Substitutions in a nanobody modelled against a bacterial acyltransferase

The target was a 1-acyl-sn-glycerol-3-phosphate acyltransferase from Eubacteriales, a member of an enzyme family that makes phosphatidic acid. The site was a largely helical surface, bordered by loops, that combined nonpolar and charged side chains. The binder was a 126-residue nanobody, numbered sequentially rather than by an antibody scheme. No affinity was measured; all structures and binding outcomes were computed predictions.

Target sequence (possibly a single domain): MKRTPLYTFTRTCLAWFFRTLMPIRVRNAENFPKNDRAILCCNHMSMTDPLRLAYSQKRQIYFMAKEELFKNKLVSAVITGLGAFPVSRGKGDKTAIYTAKNILDSGSILGIFPEGTRTRDGNFLRPKSGAVMLAHICHAPIVPCCITPVKGRLPRLFHPCYVSFGAPIPEEELGIRNGTPSEYRNASLLLMNRIAQLREHDLGQSVLEAKS

Starting nanobody: QVQLVESGGGLVQAGGSLRLSCAASGNIFGLEIWGWYRQTPGSQRELVATIIDLSIFGAGNTNYVDSVKGRFTISGDNAKNTVYLQMSSLKPEDTAVYYCNLNVVPFDSDEAYEYWGQGTQVTVSS

In the starting model, the nanobody's CDR1 lay against target Met133, Gly179 and Tyr184, and its CDR2 against Lys94, Ile97, Lys101 and Ile137. CDR3 reached target Met64, Arg89, Arg126, Pro181 and the helix running from Ser129 through Leu134. Each candidate was made from, and compared with, the best design so far, termed the parent. All substitutions were in the nanobody.

(1) p.Gly30Pro + p.Leu31Asp + p.Asp108Ala, applied to the starting design, yielded a looser predicted binder. The candidate could not be placed reliably on the target. In the parent, Leu31 of CDR1 rested on target Met133, Asp108 of CDR3 formed a salt bridge with Arg89 despite lying near the acidic Asp93, and Gly30 grazed Asp93 and Lys94. A carboxylate beside methionine, a lost ion pair or a stiffened CDR1 could each have been responsible. The parent was retained.

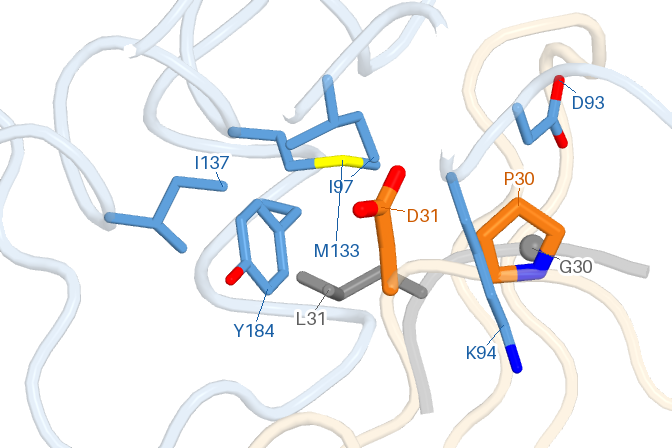
Close-up of p.Leu31Asp and p.Gly30Pro, laid onto the parent's pose near target Asp93, Lys94 and Met133, with old side chains gray, new ones orange and target residues blue. The close-ups each come from a single predicted structure, whose polar contacts are dashed; the text goes by what most predictions agree on, which may be fewer bonds.

(2) p.Phe29Leu + p.Leu31Arg + p.Val105Ile was predicted to be strongly detrimental to binding, and no dependable binding mode emerged. The parent's Phe29 only skimmed target Gly90 and Asp93, whereas its Leu31 and Val105 both contacted Met133, the latter also meeting Tyr184. Charge at position 31, of either sign, may have suited this nonpolar patch poorly, although the accompanying substitutions could not be excluded as causes.

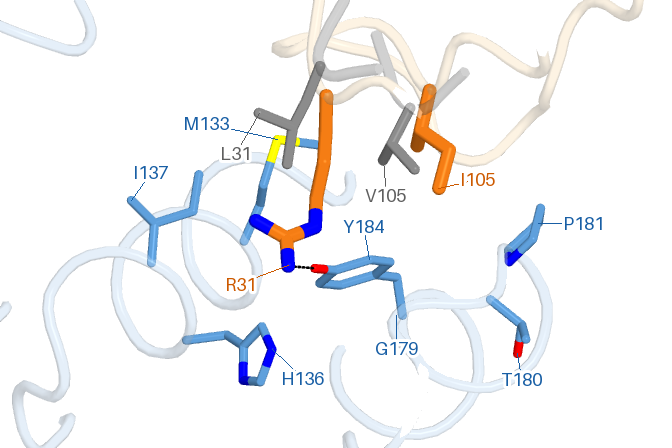
Close-up of p.Leu31Arg and p.Val105Ile with target Met133, Ile137, Pro181 and Tyr184.

(3) The p.Phe107Ser + p.Asp110Phe + p.Glu114Arg mutant was expected to bind far less avidly than the parent, and its position on the target was unresolved. In the parent's CDR3, Phe107 sat against target Met64, Gly130 and Leu134 and hydrogen-bonded to Gly130, backbone to backbone. Asp110 paired with Arg126, while Glu114 scarcely reached Pro181. Serine could not have filled the space of the ring, nor phenylalanine have supplied the charge, so either loss was a plausible cause.

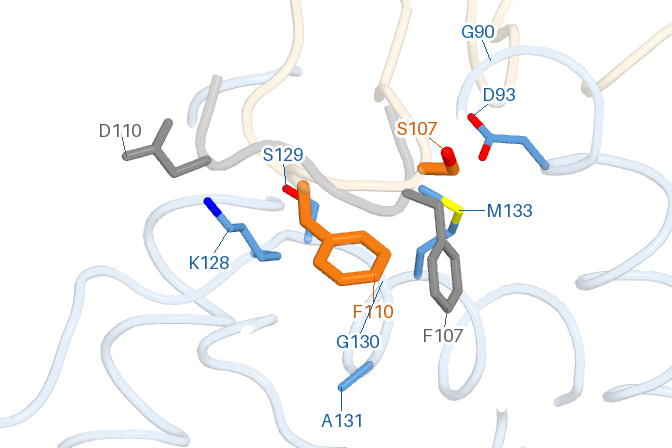
Close-up of p.Phe107Ser and p.Asp110Phe, laid onto the parent's pose near target Asp93, Lys128, Gly130 and Met133.

(4) p.Phe29Tyr + p.Phe107Asp + p.Asp108Thr yielded a much looser predicted binder, again without a credible placement. Position 29 had been peripheral, but the CDR3 substitutions put a charge where Phe107 had met target Met64 and Leu134, and removed the acid that had paired with Arg89. Together with candidate 3, this suggested that small polar residues were poor replacements for the ring at position 107.

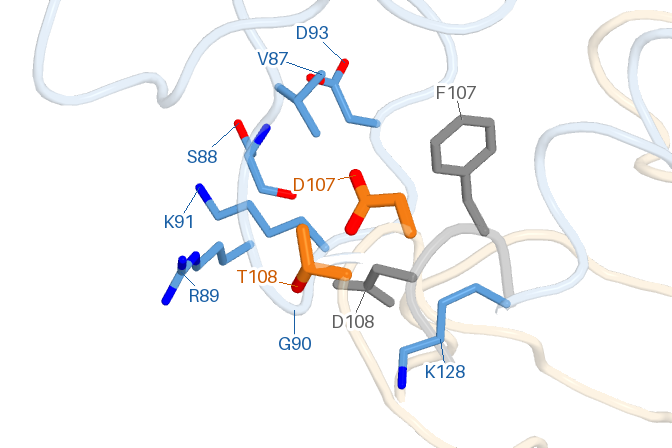
Close-up of p.Phe107Asp and p.Asp108Thr with target Arg89, Gly90, Asp93 and Lys128.

(5) p.Ile33Thr + p.Phe57Pro was predicted to be beneficial for binding. In CDR1, Ile33 had lain against target Gly179 and Tyr184; threonine, similarly branched but bearing a hydroxyl, stayed against Gly179 and hydrogen-bonded to its backbone. In CDR2, Phe57 had contacted target Lys101 and Ile137, whereas proline met Tyr98. Elsewhere, binder Thr50 gained contact with Asn178, Ile52 with His136, and Asn61 formed a hydrogen bond with His139. A polar partner for the exposed loop backbone and a reseated CDR2 may both have helped. This candidate became the parent.

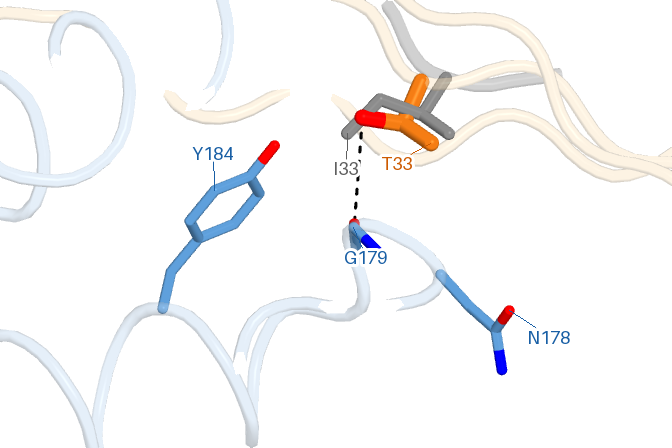
Close-up of p.Ile33Thr with target Asn178, Gly179 and Tyr184.

(6) The p.Ala59Asp + p.Phe107Tyr mutant was expected to bind less avidly than the new parent. Tyr107 preserved the ring's contacts with target Met64, Gly130 and Leu134, and showed the backbone hydrogen bond to Gly130 that this parent lacked. Position 59 of CDR2 remained marginal, moving from near target Lys101 and Ile137 toward His139. However, binder Ile52 lost its packing against His136, and Asn61 its bond to His139. The cost may have arisen in CDR2 or from a hydroxyl in nonpolar surroundings. Neither substitution was kept.

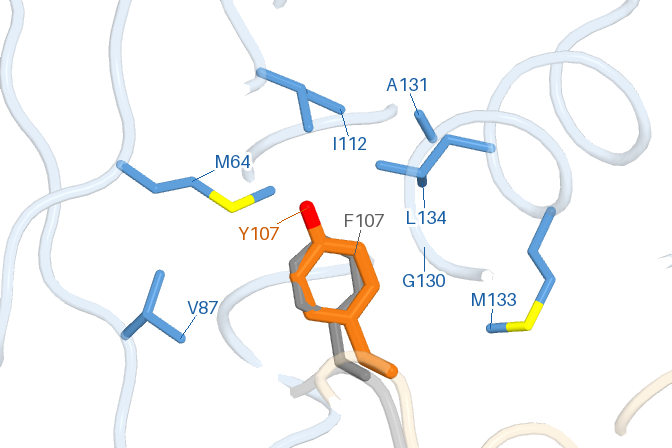
Close-up of p.Phe107Tyr with target Met64, Gly130, Met133 and Leu134.

(7) p.Ser55Glu + p.Ile56Leu + p.Pro106Lys yielded a much tighter predicted binder. Glu55 in CDR2 kept the backbone hydrogen bond that serine had made to target Tyr98 and added a salt bridge to Lys94. Leu56 settled against Tyr98, whereas isoleucine had contacted Ile97, Lys101 and Ile137. In CDR3, Pro106 had made no persistent contact, and lysine only brushed target Asp93, Ser129 and Met133.

Contacts around target Asn178 were also rearranged. Binder Leu47 and Thr50 left it, and Thr33 lost its bond to Gly179, but framework Tyr37 now hydrogen-bonded to Asn178 and CDR3 Asn103 to its backbone. Binder Asp53 also gained packing against Lys94. The added ion pair and the new bonds to the loop were plausible sources of the gain, though no substitution was tested alone. All three were carried forward in the new parent.

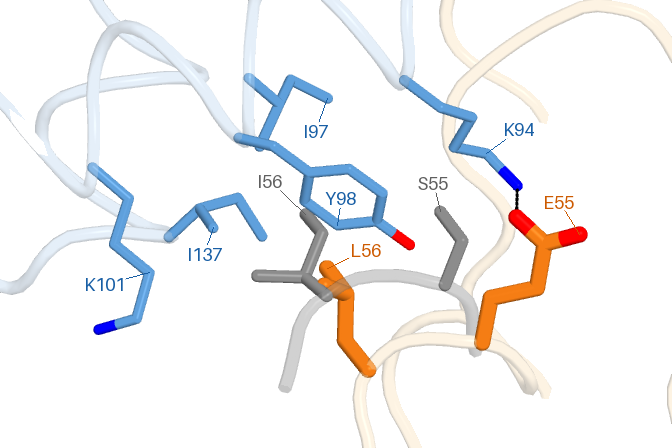
Close-up of p.Ile56Leu and p.Ser55Glu with target Lys94, Ile97, Tyr98, Lys101 and Ile137.

(8) p.Glu32Asn + p.Ala112Gly was predicted to be roughly neutral for binding. Glu32 of CDR1, originally salt-bridged to target Lys94, barely reached it in this parent, so asparagine gave up little by making no lasting contact. Gly112 in CDR3 lost most of alanine's contact with target Pro181, and binder Glu114 lost its packing there too. In possible compensation, binder Val105 gained contact with Pro181, Leu56 with Ile97 and Pro57 with Tyr98. The parent was retained.

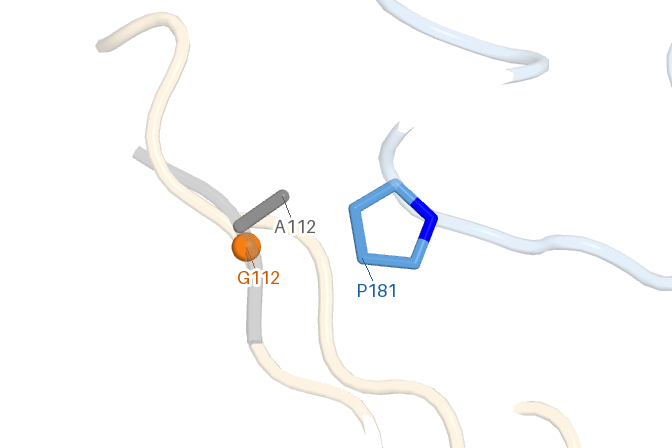
Close-up of p.Ala112Gly with target Pro181.

(9) The p.Ile28Leu + p.Glu32Asn + p.Ala112Gly mutant was expected to bind about as well as the parent. It differed from candidate 8 only at CDR1 position 28, where neither isomer engaged the target steadily. Binder Val105 again took over from residues 112 and 114 at target Pro181, while Leu54 gained contact with Ile137 and Asp53 lost its packing against Lys94. The exchange at position 28 appeared immaterial, and the parent was unchanged.

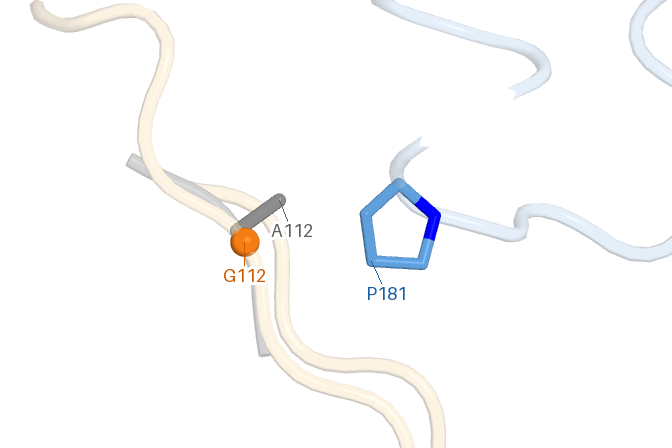
Close-up of p.Ala112Gly in this candidate, beside target Pro181.

(10) p.Ile52Thr + p.Asn103Lys + p.Phe107Tyr yielded a far looser predicted binder with no trustworthy orientation on the target. The parent's Ile52 only grazed target His136 and Ile137, and Phe107 was surrounded by Met64, Asp93, Gly130, Met133 and Leu134. Asn103 bonded to the backbone of Asn178 and fitted against Gly179, Thr180 and Pro181. Because Tyr107 had been accommodated in the model of candidate 6, albeit on an earlier parent, suspicion fell mainly on the long, charged lysine in that close-fitting position.

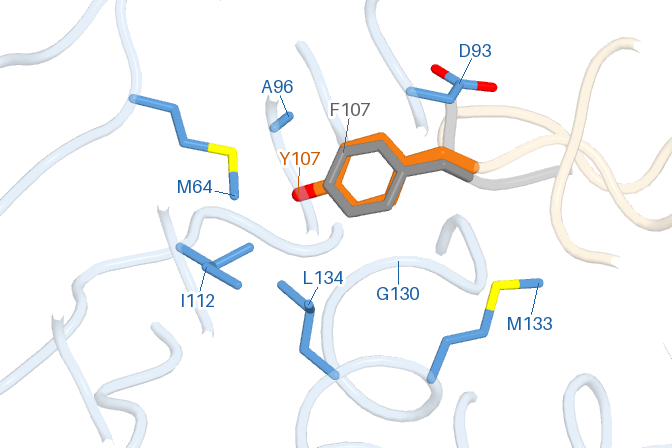
Close-up of p.Phe107Tyr with target Met64, Asp93, Gly130, Met133 and Leu134.

(11) p.Ile28Leu + p.Lys106Gly + p.Ala112Gly was predicted to leave binding about unchanged. Residue 28 still made no stable contact, and Gly112 again drew back from target Pro181, which binder Val105 gained and Glu114 lost. Gly106 skimmed target Ser129 and Met133 much as lysine had, though it no longer reached Asp93. The lysine side chain therefore probably contributed little in candidate 7, although removing proline might have mattered. The parent was kept.

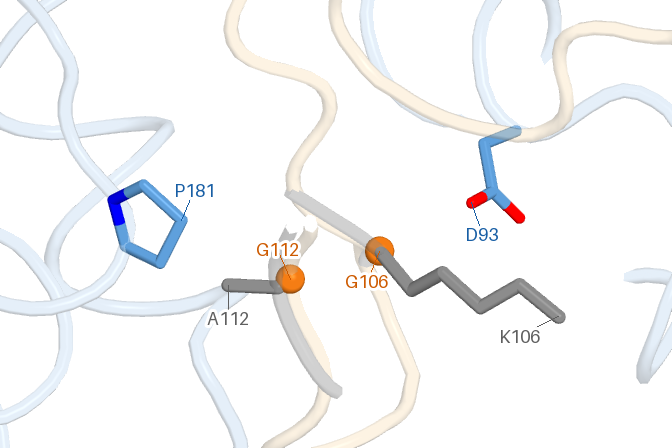
Close-up of p.Lys106Gly and p.Ala112Gly with target Asp93 and Pro181.

(12) The p.Leu31Tyr + p.Asp53Lys mutant was expected to bind less avidly than the parent. Tyr31 retained leucine's contacts with target Met133 and Ile137 and extended to Tyr184. In CDR2, Asp53 had lain against Lys94 and formed a salt bridge with it, whereas Lys53 found no steady partner. Reversing the charge beside a target lysine was the simpler explanation, and the pair was not adopted.

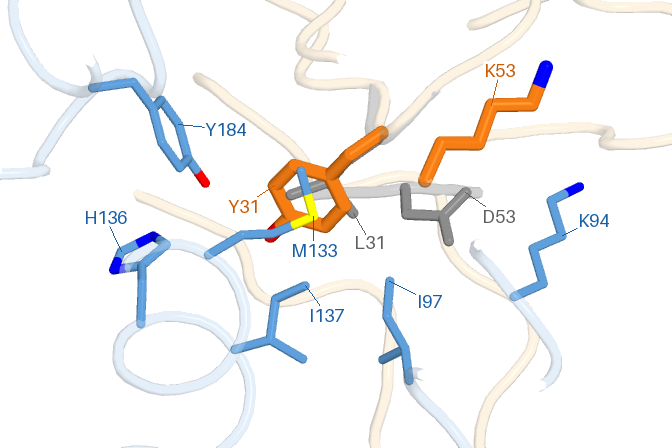
Close-up of p.Leu31Tyr and p.Asp53Lys with target Lys94, Met133, Ile137 and Tyr184.

(13) p.Thr33Gln + p.Asn103Gln + p.Val105Tyr yielded a much looser predicted binder. Gln33 kept threonine's contact with target Gly179 and added hydrogen bonds to its backbone and to Tyr184. Gln103, however, retained only Pro181 of asparagine's partners, and Tyr105 kept Met133 but lost Tyr184. Binder Tyr37 released Asn178, and Phe107 lost both its bond to Gly130 and its contact with Met133. Larger side chains may have disturbed the seating of CDR3, which new contacts from binder Leu31, Leu47 and Ile52 did not offset.

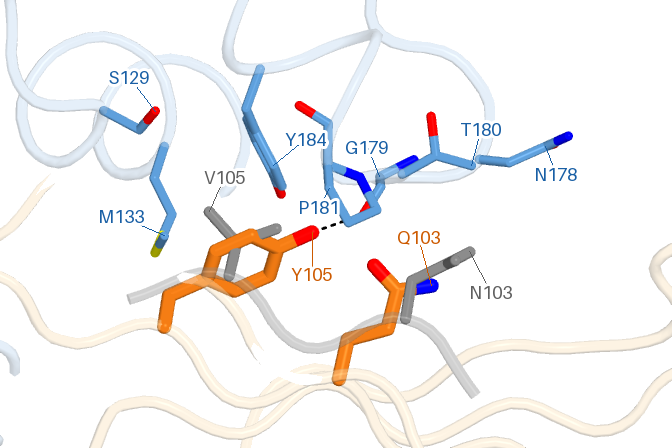
Close-up of p.Val105Tyr and p.Asn103Gln with target Met133, Asn178, Gly179, Pro181 and Tyr184.

(14) p.Thr33Gln + p.Asn103Thr was predicted to be strongly detrimental to binding. Gln33 stayed against target Gly179 and bonded to Tyr184 and the Asn178 backbone. Thr103 lost asparagine's bond to that backbone and contacted only Pro181. Binder Tyr37 lost its bond to Asn178 and Asp53 its packing against Lys94, while Ile52 gained Ile137. Since shorter and longer residues alike had failed to reproduce its contacts, Asn103 appeared to offer the reach and geometry suited to this loop.

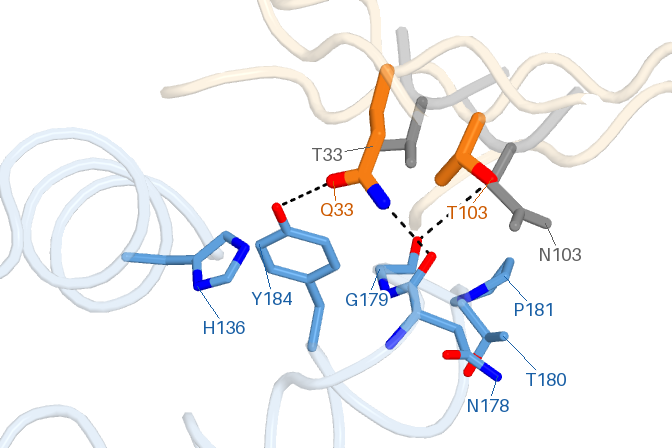
Close-up of p.Asn103Thr and p.Thr33Gln with target Asn178, Gly179, Pro181 and Tyr184.

(15) The p.Thr33Asn + p.Asp53Glu mutant was expected to bind far less avidly than the parent. Asn33 contacted target Gly179 as threonine had, but Glu53, despite its conserved charge, lost the salt bridge and hardly reached Lys94. Binder Tyr37 and Asn103 both lost their bonds to Asn178, and Glu114 left Pro181. The network around Asn178 thus seemed sensitive to modest changes even when Asn103 itself was present.

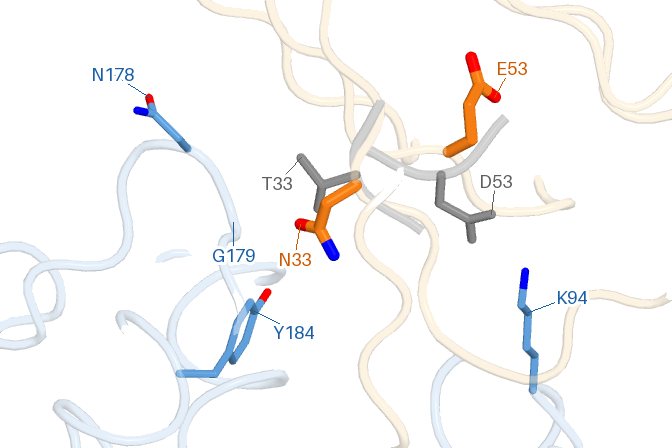
Close-up of p.Thr33Asn and p.Asp53Glu with target Lys94, Asn178, Gly179 and Tyr184.

(16) p.Glu55Asp + p.Val105Tyr + p.Asp110Glu yielded a far looser predicted binder. The local contacts did not explain this. Asp55 still paired with target Lys94 and bonded to Tyr98, Tyr105 added Pro181 to valine's contacts, and Glu110 formed a salt bridge with Lys128 as well as Arg126. However, binder Tyr37 and Asn103 lost their bonds to Asn178, which instead met Leu47, Thr50 and Asn63, and Asn103 left Gly179. Bulk at position 105, shared with candidate 13, may have upset the fit to this loop.

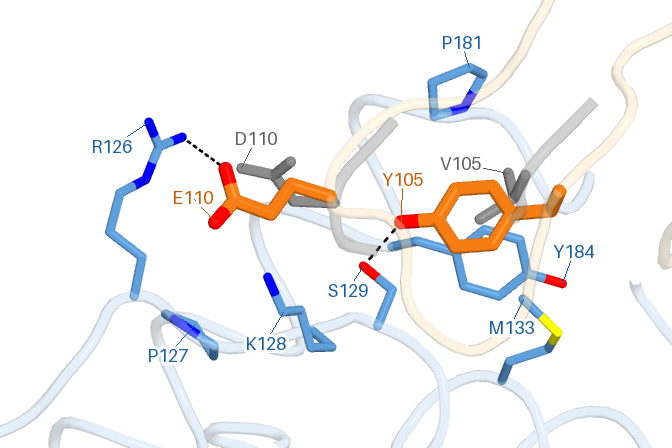
Close-up of p.Val105Tyr and p.Asp110Glu with target Arg126, Lys128, Met133, Pro181 and Tyr184.

(17) p.Asp53Phe + p.Asn103Lys + p.Asp108Glu was predicted to be severely detrimental to binding. Phe53 spread over target Lys94, Ile97 and Tyr98 but could not form a salt bridge. Lys103 kept only Thr180, and Glu108 lost the ion pair that Asp108 made with Lys128 in this parent. Binder Tyr37 lost its bond to Asn178, Ser109 its backbone pairing with Ser129, and Phe107 its contact with Met133. Added packing, including binder Leu31 against Tyr184 and Val105 against Pro181, apparently could not replace these interactions.

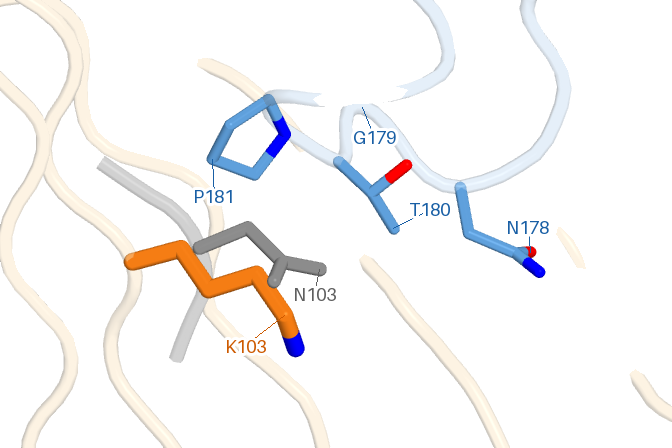
Close-up of p.Asn103Lys with target Asn178, Gly179, Thr180 and Pro181.

(18) The p.Leu31Met + p.Ser109Trp mutant was expected to bind much less avidly than the parent, and its modelled position on the target shifted. Met31 added target Ile97 and Leu134 to leucine's contacts. Ser109 of CDR3 had hydrogen-bonded to target Ser129 through the backbone, whereas Trp109 lost this pairing and lay against Met64 and Gly130. Binder Tyr37 and Asn103 released Asn178, which met Thr50 and Asn63 instead, and Asp53 lost its packing against Lys94. The bulky indole may have forced the displacement, although the two substitutions were not separated.

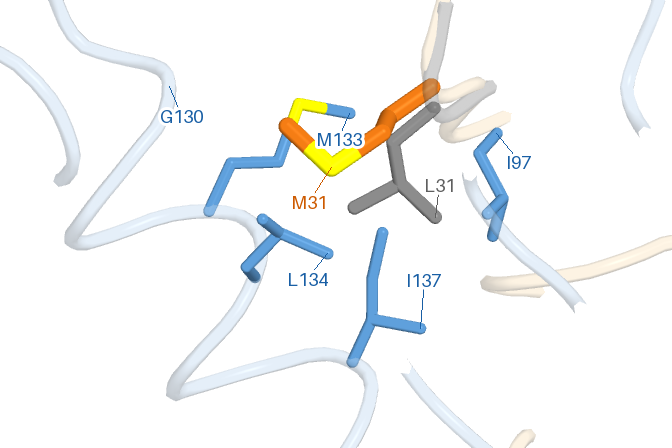
Close-up of p.Leu31Met, with the parent laid onto the candidate's pose, near target Ile97, Met133, Leu134 and Ile137.

The best design overall was candidate 7, which carried p.Ile33Thr + p.Ser55Glu + p.Ile56Leu + p.Phe57Pro + p.Pro106Lys. It was predicted to bind far better than the starting nanobody, and its interface was modelled with confidence.

Final nanobody: QVQLVESGGGLVQAGGSLRLSCAASGNIFGLETWGWYRQTPGSQRELVATIIDLELPGAGNTNYVDSVKGRFTISGDNAKNTVYLQMSSLKPEDTAVYYCNLNVVKFDSDEAYEYWGQGTQVTVSS

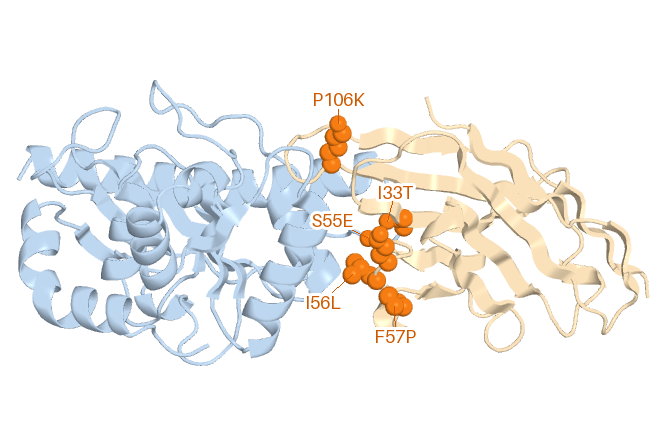
The whole final complex, with the target pale blue, the binder pale orange and side chains that differ from the start shown as orange spheres.

The predictions favored a binder that covered the nonpolar patch of target Met64, Met133, Leu134 and Ile137 with phenylalanine at position 107, leucine at 31 and valine at 105, while the backbones of Phe107 and Ser109 paired with target Gly130 and Ser129. They favored acids opposite the basic rim: binder Asp53 and Glu55 at Lys94, Asp108 at Lys128 and Asp110 at Arg126. Binder Leu56 lay against Tyr98. At the target's Asn178 to Pro181 segment, they favored a compact Thr33 and hydrogen bonds from Asn103 and Tyr37. Binder positions 28, 32, 106 and 112 tolerated the changes tried on candidate 7.

Although substitutions were always tested in combination, the predictions argued against charge at binder position 31, small polar residues at 107, added bulk at 105 or 109, and replacement of Asp53, Asn103 or Thr33. Extra local contacts brought no predicted benefit in candidates that gave up the hydrogen bonds from Tyr37 and Asn103 to target Asn178.